# An antibody against a Bradyrhizobium DUF6894 protein

A helical face, with neighboring strands and loops, forms the surface that this antibody Fv covers on its target, a DUF6894 domain-containing protein from Bradyrhizobium.

Target sequence: MTRYFFQITNGAPHDDDVGEELQDDHAAWVCAKRLARDIEDSLHPNGNWQVEVHDASGPVCVLRIQSKMLR

Starting design: VH: QVQLVQSGAEVKKPGSSVKVSCKASGYGFTLFSINWVRQAPGQGLEYLGIILPLFGITNYNEKFKGRVTITADKSTSTAYMELSSLRSEDTAVYYCARRGYIDFDTDEEDWVWGQGTMVTVSS VL: DVVMTQSPLSLPVTLGQPASISCRSSQSLVNSSGHTRLYWFQQRPGQSPRRLIYQASNRASGVPDRFSGSGSGTDFTLKISRVEAEDVGVYYCMQHGGGTMTFGQGTKLEIK

Predicted structure:
């Protein structure tokens, strides 16, 4: 179990100072992907979003969400 | 086992406010959005809004903006919905519901609903 | 805003016979990754809604195989191949996307 911290960026960052205990980096990656889907579907994107995950040793993964209506 | 347990029934007067709680267990509360939906007697389901507890980010149905406030307390794994300026047409069962996933390798979604909270608005 | 329209609103059916419920959206529900953001929920009398179909055509865990969903774009159908007494209740289609959740009016299934 490792504590992972999630950061959402949409202009100003939103930092997670509590974190979640997850089994490994793969579990953290899965959580990041699920948050990105929620941002896209549920929170109505107001531009670009980024989900960044880190642990005590540094960055683990990043997902960037960009929506652009072309028609 | 994933559960959403809501606070008990309430009787309110017009013009007052109600705050319904939704306590989550069996999953990582902060990482899953909580939706609020209501159902007037004999009628269909109506969306109120959503919160992502990790950051307190919300989105509300435009019909209820200005009257609805959704919050979350990460330390108690509890989401709250407050509806102000109550009218008789706000009489309904209020539900919380969580969108989740079974696992990463499938797109299978795991929707869980609370048991509902009856709010009666009467003089 | 997305508008969801169900038909019929009342569906009396004989036990063992098929049932079919239509749901139409005012906009396409297919996202850029090809997933269809349409869901079916069942609400038995006196109970909370419960999951049936996710992403238009996939049965949720524990849902009997007599239930099936189909359709794409804006037109969707829930079918029950053989109606049983436990199927009595109200059925809702729902879309979940664009920052909102929108329900059809509901279809009340009754045994006649």
């Amino acid at each position: 179990m490792t504590r992972y911290f999630f950061q959402i960026t949409n202009g100003a960052p939103h930092d997670d100072d509590v974190g979640e205990e997850l089994q490994d980096d793969h579990a953290a990656w899965v959580c990041a992907k699920r948050l990105a889907r929620d941002i896209e579907d549920s929170l109505h994107p107001n531009g670009n979003w980024q989900v960044e995950v880190h642990d005590a040793s540094g960055p683990v993964c990043v997902l960037r969400i960009q929506s652009k209506m072309l028609r | 086992q994933v559960q959403l347990v809501q606070s008990g029934a309430e009787v309110k007067k017009p013009g007052s406010s109600v705050k319904v709680s939704c306590k989550a267990s069996g999953y990582g509360f902060t990482l899953f959005s909580i939706n609020w939906v209501r159902q007037a007697p004999g009628q269909g389901l109506e969306y109120l809004g959503i919160i992502l507890p990790l950051f307190g980010i919300t989105n509300y149905n435009e019909k209820f903006k200005g009257r609805v406030t959704i919050t979350a307390d990460k330390s108690t794994s509890t989401a709250y919905m407050e509806l102000s300026s109550l009218r008789s047409e706000d009489t309904a069962v209020y539900y919380c519901a969580r969108r989740g996933y079974i696992d990463f390798d499938t797109d299978e979604e795991d929707w869980v609903w609370g048991q509902g909270t009856m709010v009666t608005v009467s003089s | 805003d997305v508008v969801m329209t169900q038909s019929p609103l009342s569906l009396p059916v004989t036990l063992g016979q098929p049932a079919s419920i239509s749901c139409r959206s005012s906009q396409s529900l297919v996202n850029s990754s090809g997933h269809t953001r349409l869901y079916w929920f069942q609400q038995r009398p006196g109970q909370s809604p419960r999951r049936l179909i996710y992403q238009a055509s996939n049965r949720a865990s524990g849902v009997p195989d007599r239930f099936s969903g189909s359709g794409s774009g804006t037109d969707f159908t829930l079918k029950i191949s053989r109606v049983e007494a436990e199927d009595v209740g109200v059925y809702y289609c729902m879309q979940h996307g664009g920052g909102t959740m929108t329900f059809g009016q509901g279809t009340k299934l009754e045994i006649k």

Binder residues are marked heavy or light, and all others belong to the target. Numbering is sequential along each chain. Each trial modifies the reference, the best design so far. However plausible they look, the structures and binding effects are computed, not measured.

## Loops around the helix and strand

What happens when light His96, which hydrogen-bonds to Ser42, undergoes His96Thr? The change is predicted to be tolerated, and the reference stays. Threonine only grazes Asp41 and Ser42, so the hydrogen bond seems dispensable.

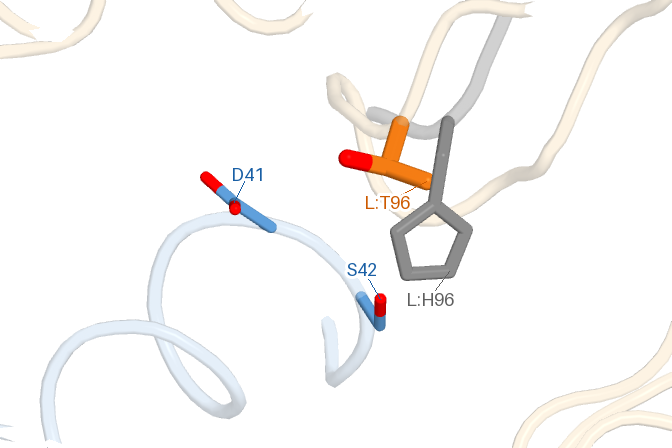
Light His96Thr beside Asp41 and Ser42, with the old side chain gray, the new one orange and target residues blue. Dashes in these pictures mark polar contacts in a single prediction; the text goes by what most predictions agree on, which may be fewer bonds.

Heavy Leu54 rests on Phe6 and Leu35, while heavy Arg99 touches Arg37 and forms salt bridges with Asp38 and Asp41. How does Leu54Phe with Arg99Phe fare? Predicted affinity falls steeply. No reliable binding arrangement emerges. Removing a positive charge from two acidic partners is a plausible cause, but neither change is tested alone.

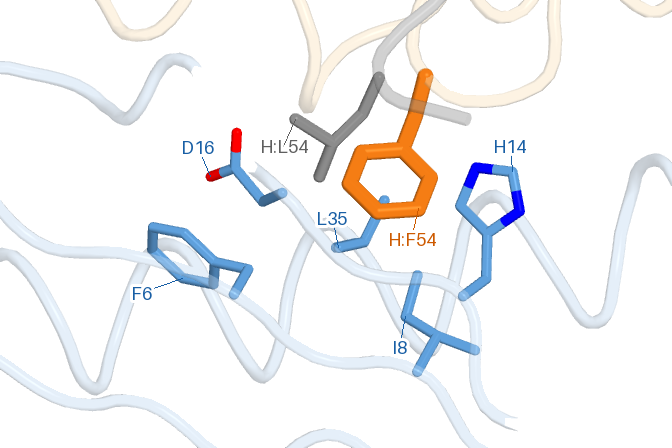
Heavy Leu54Phe near Phe6, Asp16 and Leu35.

Heavy Ile50 lies against Ser42. What does Ile50Phe do? It gives a poorer predicted binder. The ring also reaches Leu43, but heavy Arg99 loses its packing against Arg37 and Asp41, and heavy Phe55 leaves Phe6. The added bulk may displace neighbors.

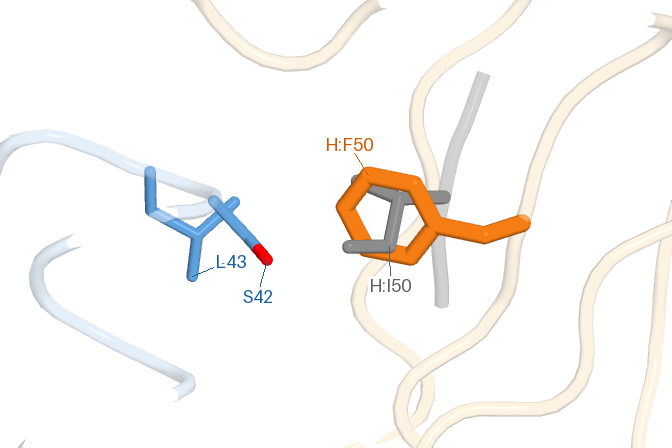
Heavy Ile50Phe with Ser42 and Leu43.

What follows from heavy Ser33Arg, where serine just brushes Asp38 and Ser42? The calculation disfavors it. Although a nearby acid might seem to suit arginine, the modelled complex is too uncertain to supply an explanation.

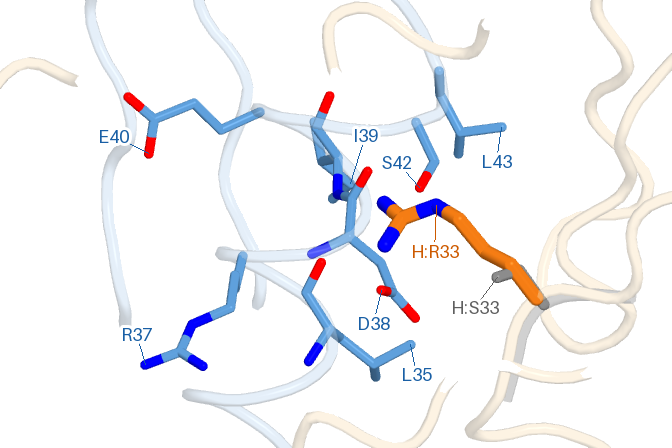
Heavy Ser33Arg, overlaid on the reference pose, near Asp38 and Ser42.

How about heavy Ser33Tyr with heavy Arg99Trp, replacing that same serine and the arginine paired with Asp38 and Asp41? The combination is predicted to be severely damaging. The binder cannot be placed with confidence. Both large losses so far remove heavy Arg99, which suggests, without proving, that its charge matters.

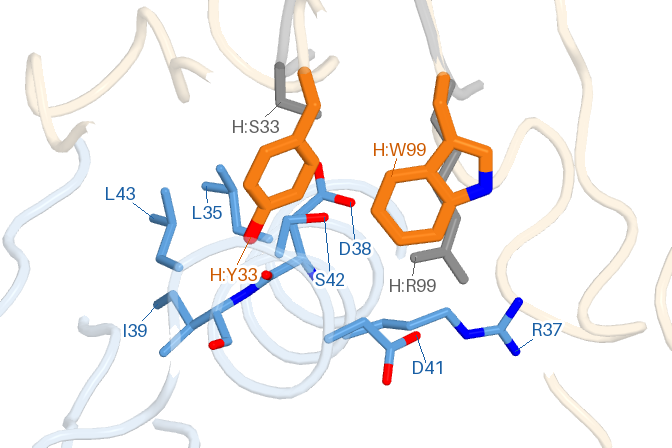
Heavy Ser33Tyr and Arg99Trp, overlaid on the reference pose, near Asp38, Asp41 and Ser42.

Heavy Asn59 makes faint contact with Ser42 and Leu43. Where does Asn59Tyr lead? Predicted affinity falls. The ring may be hard to accommodate, but there is no dependable structure to confirm this.

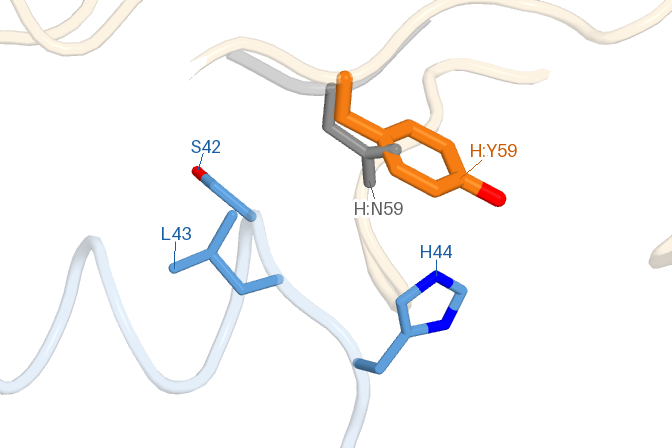
Heavy Asn59Tyr beside Ser42, Leu43 and His44.

## The first heavy loop and its surroundings

Heavy Phe29 has no lasting contact with the target. What is the effect of Phe29Ser? Predicted affinity rises, and this variant becomes the reference. Serine only skims Glu20, but heavy Tyr27 now lies against Leu22 and Cys31 and hydrogen-bonds to Arg34. Removing the ring probably lets the loop settle differently, outweighing some packing lost elsewhere.

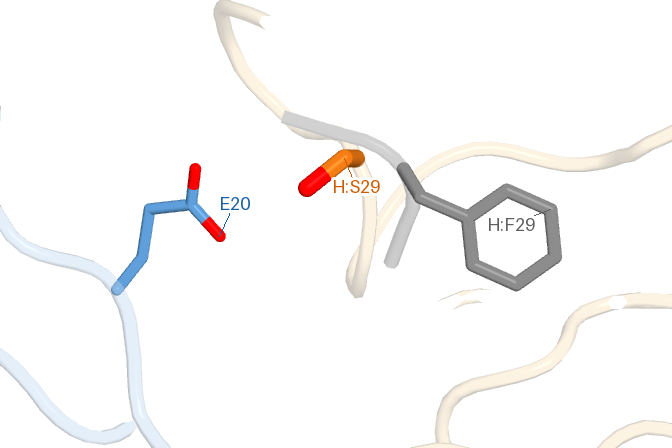
Heavy Phe29Ser near Glu20.

In this reference, heavy Phe32 covers Arg34, Leu35 and Asp38, and heavy Ser33 hydrogen-bonds to Asp38. How do Phe32Arg and Ser33Tyr perform together? The pair is disfavored by the calculation. Arginine forms a salt bridge with Glu20 and tyrosine leans on Asp38, but the serine's hydrogen bonds and the heavy Tyr27 contacts disappear. Those losses may explain the result, and either change could be responsible.

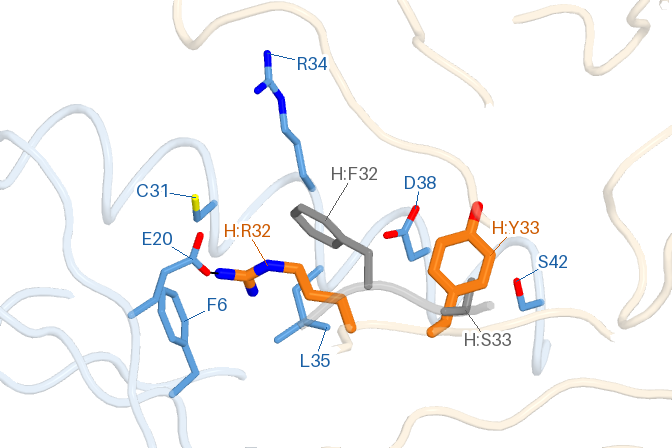
Heavy Phe32Arg and Ser33Tyr with Glu20, Arg34, Leu35 and Asp38.

Heavy Ser29 scarcely reaches Glu20, and light His35 has no consistent target partner. What comes of heavy Ser29Phe with light His35Lys? The result is a poorer predicted binder. Neither new residue engages the target steadily, and heavy Tyr27 loses its contacts. This mirrors the earlier trial at heavy position 29, making phenylalanine the likelier cause.

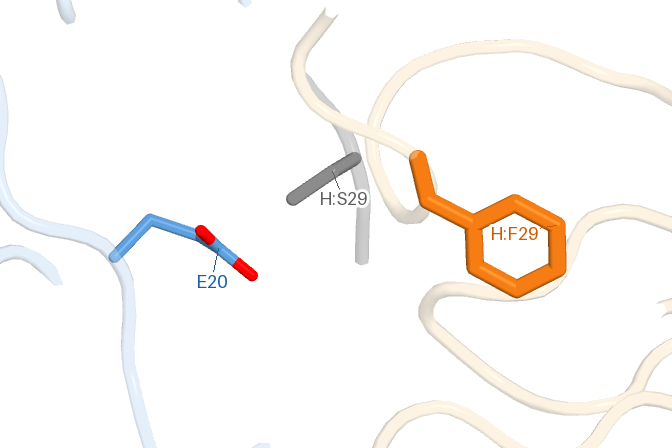
Heavy Ser29Phe near Glu20.

## The third heavy loop along the helix

Heavy Phe104 sits against Gln23 and Ala27. Does adding a hydroxyl through Phe104Tyr matter? Predicted affinity is about level, so the change is not kept. Tyrosine preserves the packing and hydrogen-bonds to Gln23, a gain perhaps offset by lost light-chain contacts with Glu40 and Asp41.

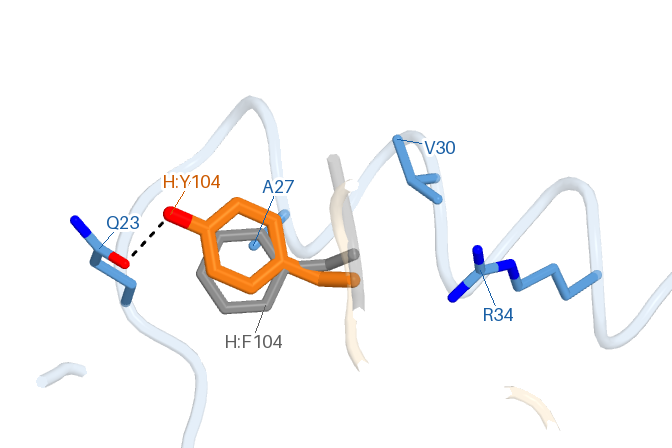
Heavy Phe104Tyr with Gln23 and Ala27.

Heavy Arg99 now pairs with Asp41, while heavy Asp107 lightly touches Arg34 and Arg37. What do Arg99Lys and Asp107Pro bring? They are predicted to be tolerated, leaving the reference in place. Lysine keeps the salt bridge, and proline grazes Arg34. Set beside the aromatic replacements, this suggests that heavy position 99 needs a positive charge more than arginine specifically.

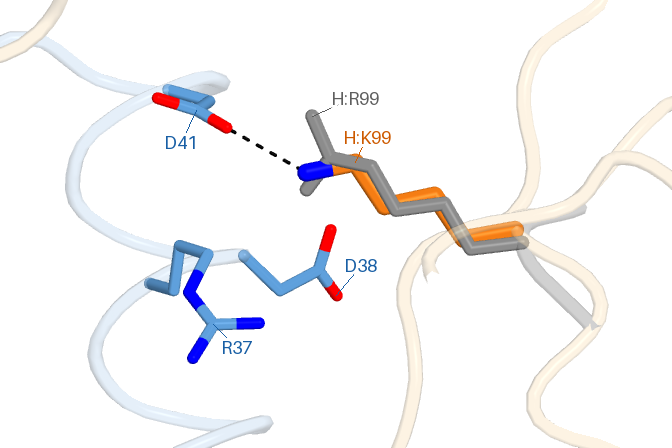
Heavy Arg99Lys near Arg37, Asp38 and Asp41.

## The second heavy loop and third light loop

Heavy Leu52 nestles against Ile39 and Leu43. How does Leu52Glu compare? The calculation has no real preference, and leucine stays. Glutamate keeps both contacts despite approaching the like-charged Asp38. New packing by heavy Leu54 on Ile8 and heavy Phe55 on Ile39 may compensate for the repulsion.

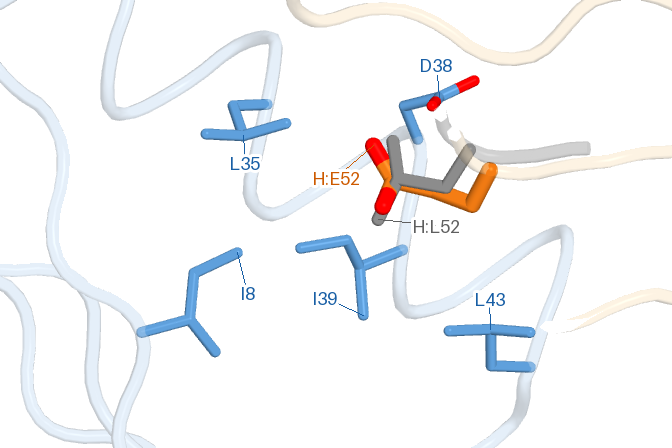
Heavy Leu52Glu among Asp38, Ile39 and Leu43.

What about light Thr100His, at a position without steady target contact? Predicted affinity hardly moves, and threonine is retained. Histidine finds no regular partner either, which probably explains the indifference.

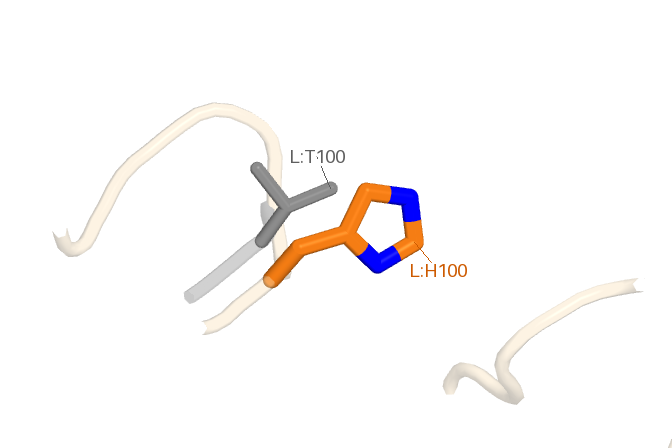
Light Thr100His, with no target residue close enough to draw.

Heavy Leu54 now rests against Asp16. What does Leu54Arg do? Predicted affinity rises sharply, making this the new reference. Arginine stretches along Asp16, Val18 and Glu20, forms salt bridges with both acids and hydrogen-bonds to the Gly19 backbone. A long, positive side chain appears to suit this acidic stretch well enough to outweigh hydrogen bonds lost from the first heavy loop.

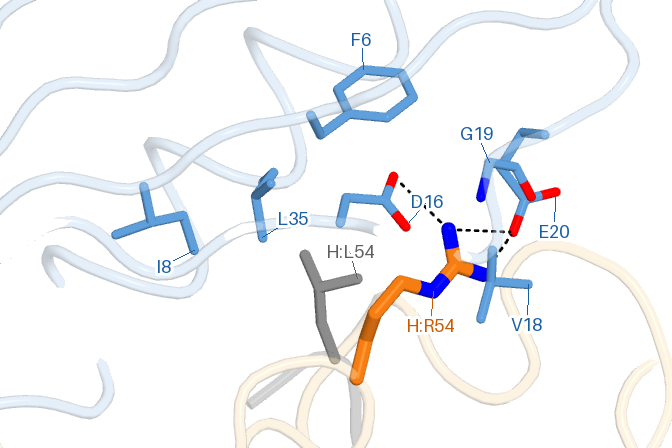
Heavy Leu54Arg with Asp16, Val18, Gly19 and Glu20.

Heavy Arg54 bridges Asp16 and Glu20, and light Gly98 shares a backbone hydrogen bond with Asp41. How does heavy Arg54Tyr with light Gly98Ile fare? The calculation strongly disfavors it. Tyrosine packs broadly and hydrogen-bonds to the backbones of Phe6, His14 and Asp16, but the salt bridges are gone. Isoleucine loses the backbone bond and merely brushes Asp41 and His44. The missing charge is a likely cause, though the light change may contribute.

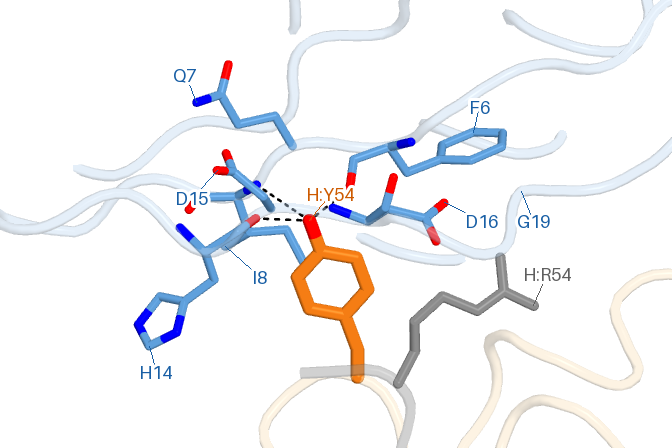
Heavy Arg54Tyr near Phe6, Ile8, His14 and Asp16.

## The helix face and its borders

Heavy Phe32 lies on Arg34 and Leu35, and heavy Ser33 hydrogen-bonds to Asp38. What results from Phe32Ala with Ser33Phe? The pair is predicted to be advantageous, and both changes enter the reference. Alanine makes no stable contact, while the new ring spreads over Asp38, Ile39, Ser42 and Leu43. Heavy Tyr101 gains a hydrogen bond to Asp38. Shrinking one residue may make room for its neighbor to cover this partly nonpolar patch, but their contributions are not separated.

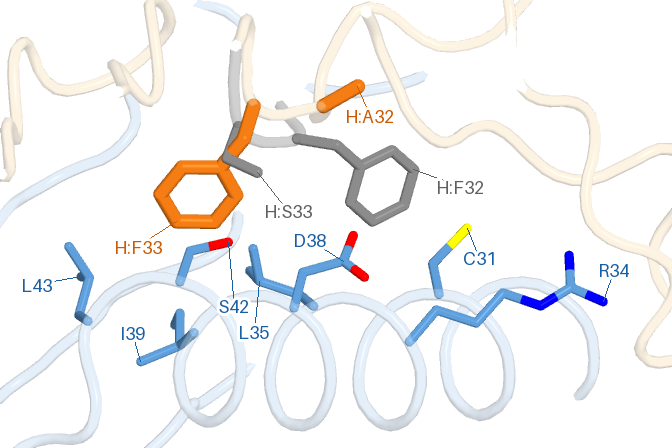
Heavy Phe32Ala and Ser33Phe with Leu35, Asp38, Ile39, Ser42 and Leu43.

Heavy Ser29 now hydrogen-bonds to Glu20. What happens with Ser29Arg? It is predicted to be tolerated but is not carried forward. Arginine only skims Glu20, forming no salt bridge, while heavy Leu31 gains contact with Leu35. Opposite charges apparently need suitable geometry as well as proximity.

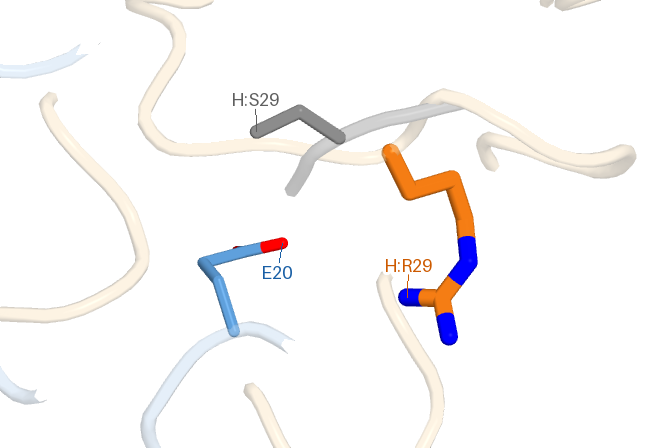
Heavy Ser29Arg near Glu20.

Heavy Thr106 hydrogen-bonds through its backbone to Arg34, and light Gly98 now just grazes Glu40, Asp41 and His44. How do heavy Thr106Trp and light Gly98Tyr compare? Predicted affinity is essentially unchanged, and the reference stands. Tryptophan brushes the helix around Arg34, and tyrosine hardly meets Asp41 and His44. Both rings seem to remain at the rim, where extra bulk adds little.

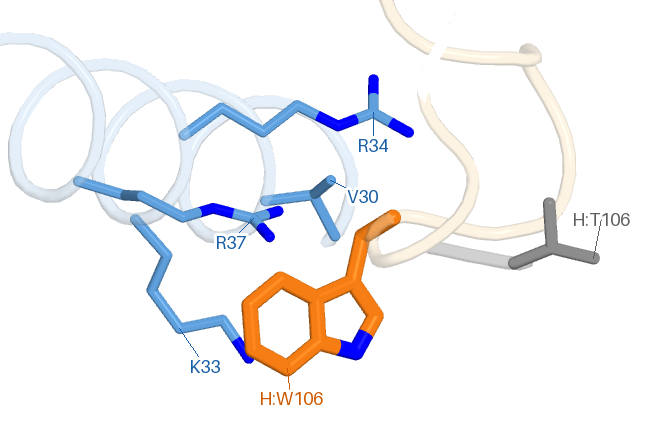
Heavy Thr106Trp near Val30, Lys33, Arg34 and Arg37, with the reference overlaid on the variant's pose.

## The whole interface

The best design overall carries heavy Phe29Ser, Phe32Ala, Ser33Phe and Leu54Arg. It is a far better predicted binder than the start, and its interface is modelled with confidence.

Final design: VH: QVQLVQSGAEVKKPGSSVKVSCKASGYGSTLAFINWVRQAPGQGLEYLGIILPRFGITNYNEKFKGRVTITADKSTSTAYMELSSLRSEDTAVYYCARRGYIDFDTDEEDWVWGQGTMVTVSS VL: DVVMTQSPLSLPVTLGQPASISCRSSQSLVNSSGHTRLYWFQQRPGQSPRRLIYQASNRASGVPDRFSGSGSGTDFTLKISRVEAEDVGVYYCMQHGGGTMTFGQGTKLEIK

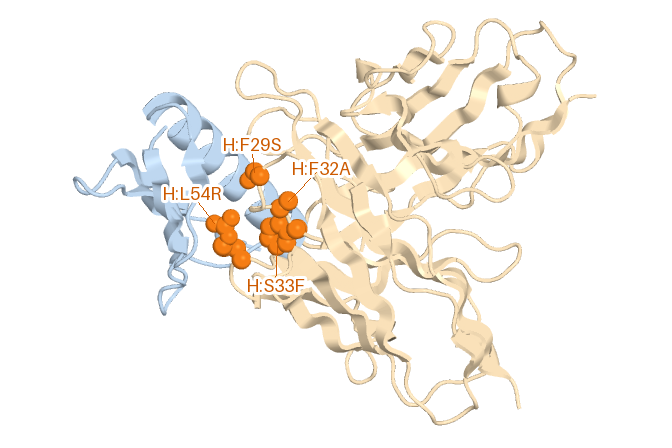
The final complex, with the target pale blue, the binder pale orange and side chains that differ from the start as orange spheres.

The predictions favor positive side chains that reach two acidic sites: arginine at heavy 54 for Asp16 and Glu20, and arginine or lysine at heavy 99 for Asp41, with arginine also reaching Asp38. They favor phenylalanine at heavy 33, together with alanine at heavy 32, to cover the helix around Ile39 and Leu43. Aromatic residues carry much of the remaining modelled interface, with heavy Phe55 over Ile8 and His14, heavy Tyr101 along Arg34, and heavy Phe104 by Ala27, where tyrosine also serves. At heavy 29, serine or arginine is preferable to phenylalanine.

The calculations argue against phenylalanine at heavy 50, tyrosine at heavy 59 and arginine at heavy 33. On the evidence of paired changes, the strongest warning is against trading the positive charge at heavy 54 or 99 for an aromatic ring.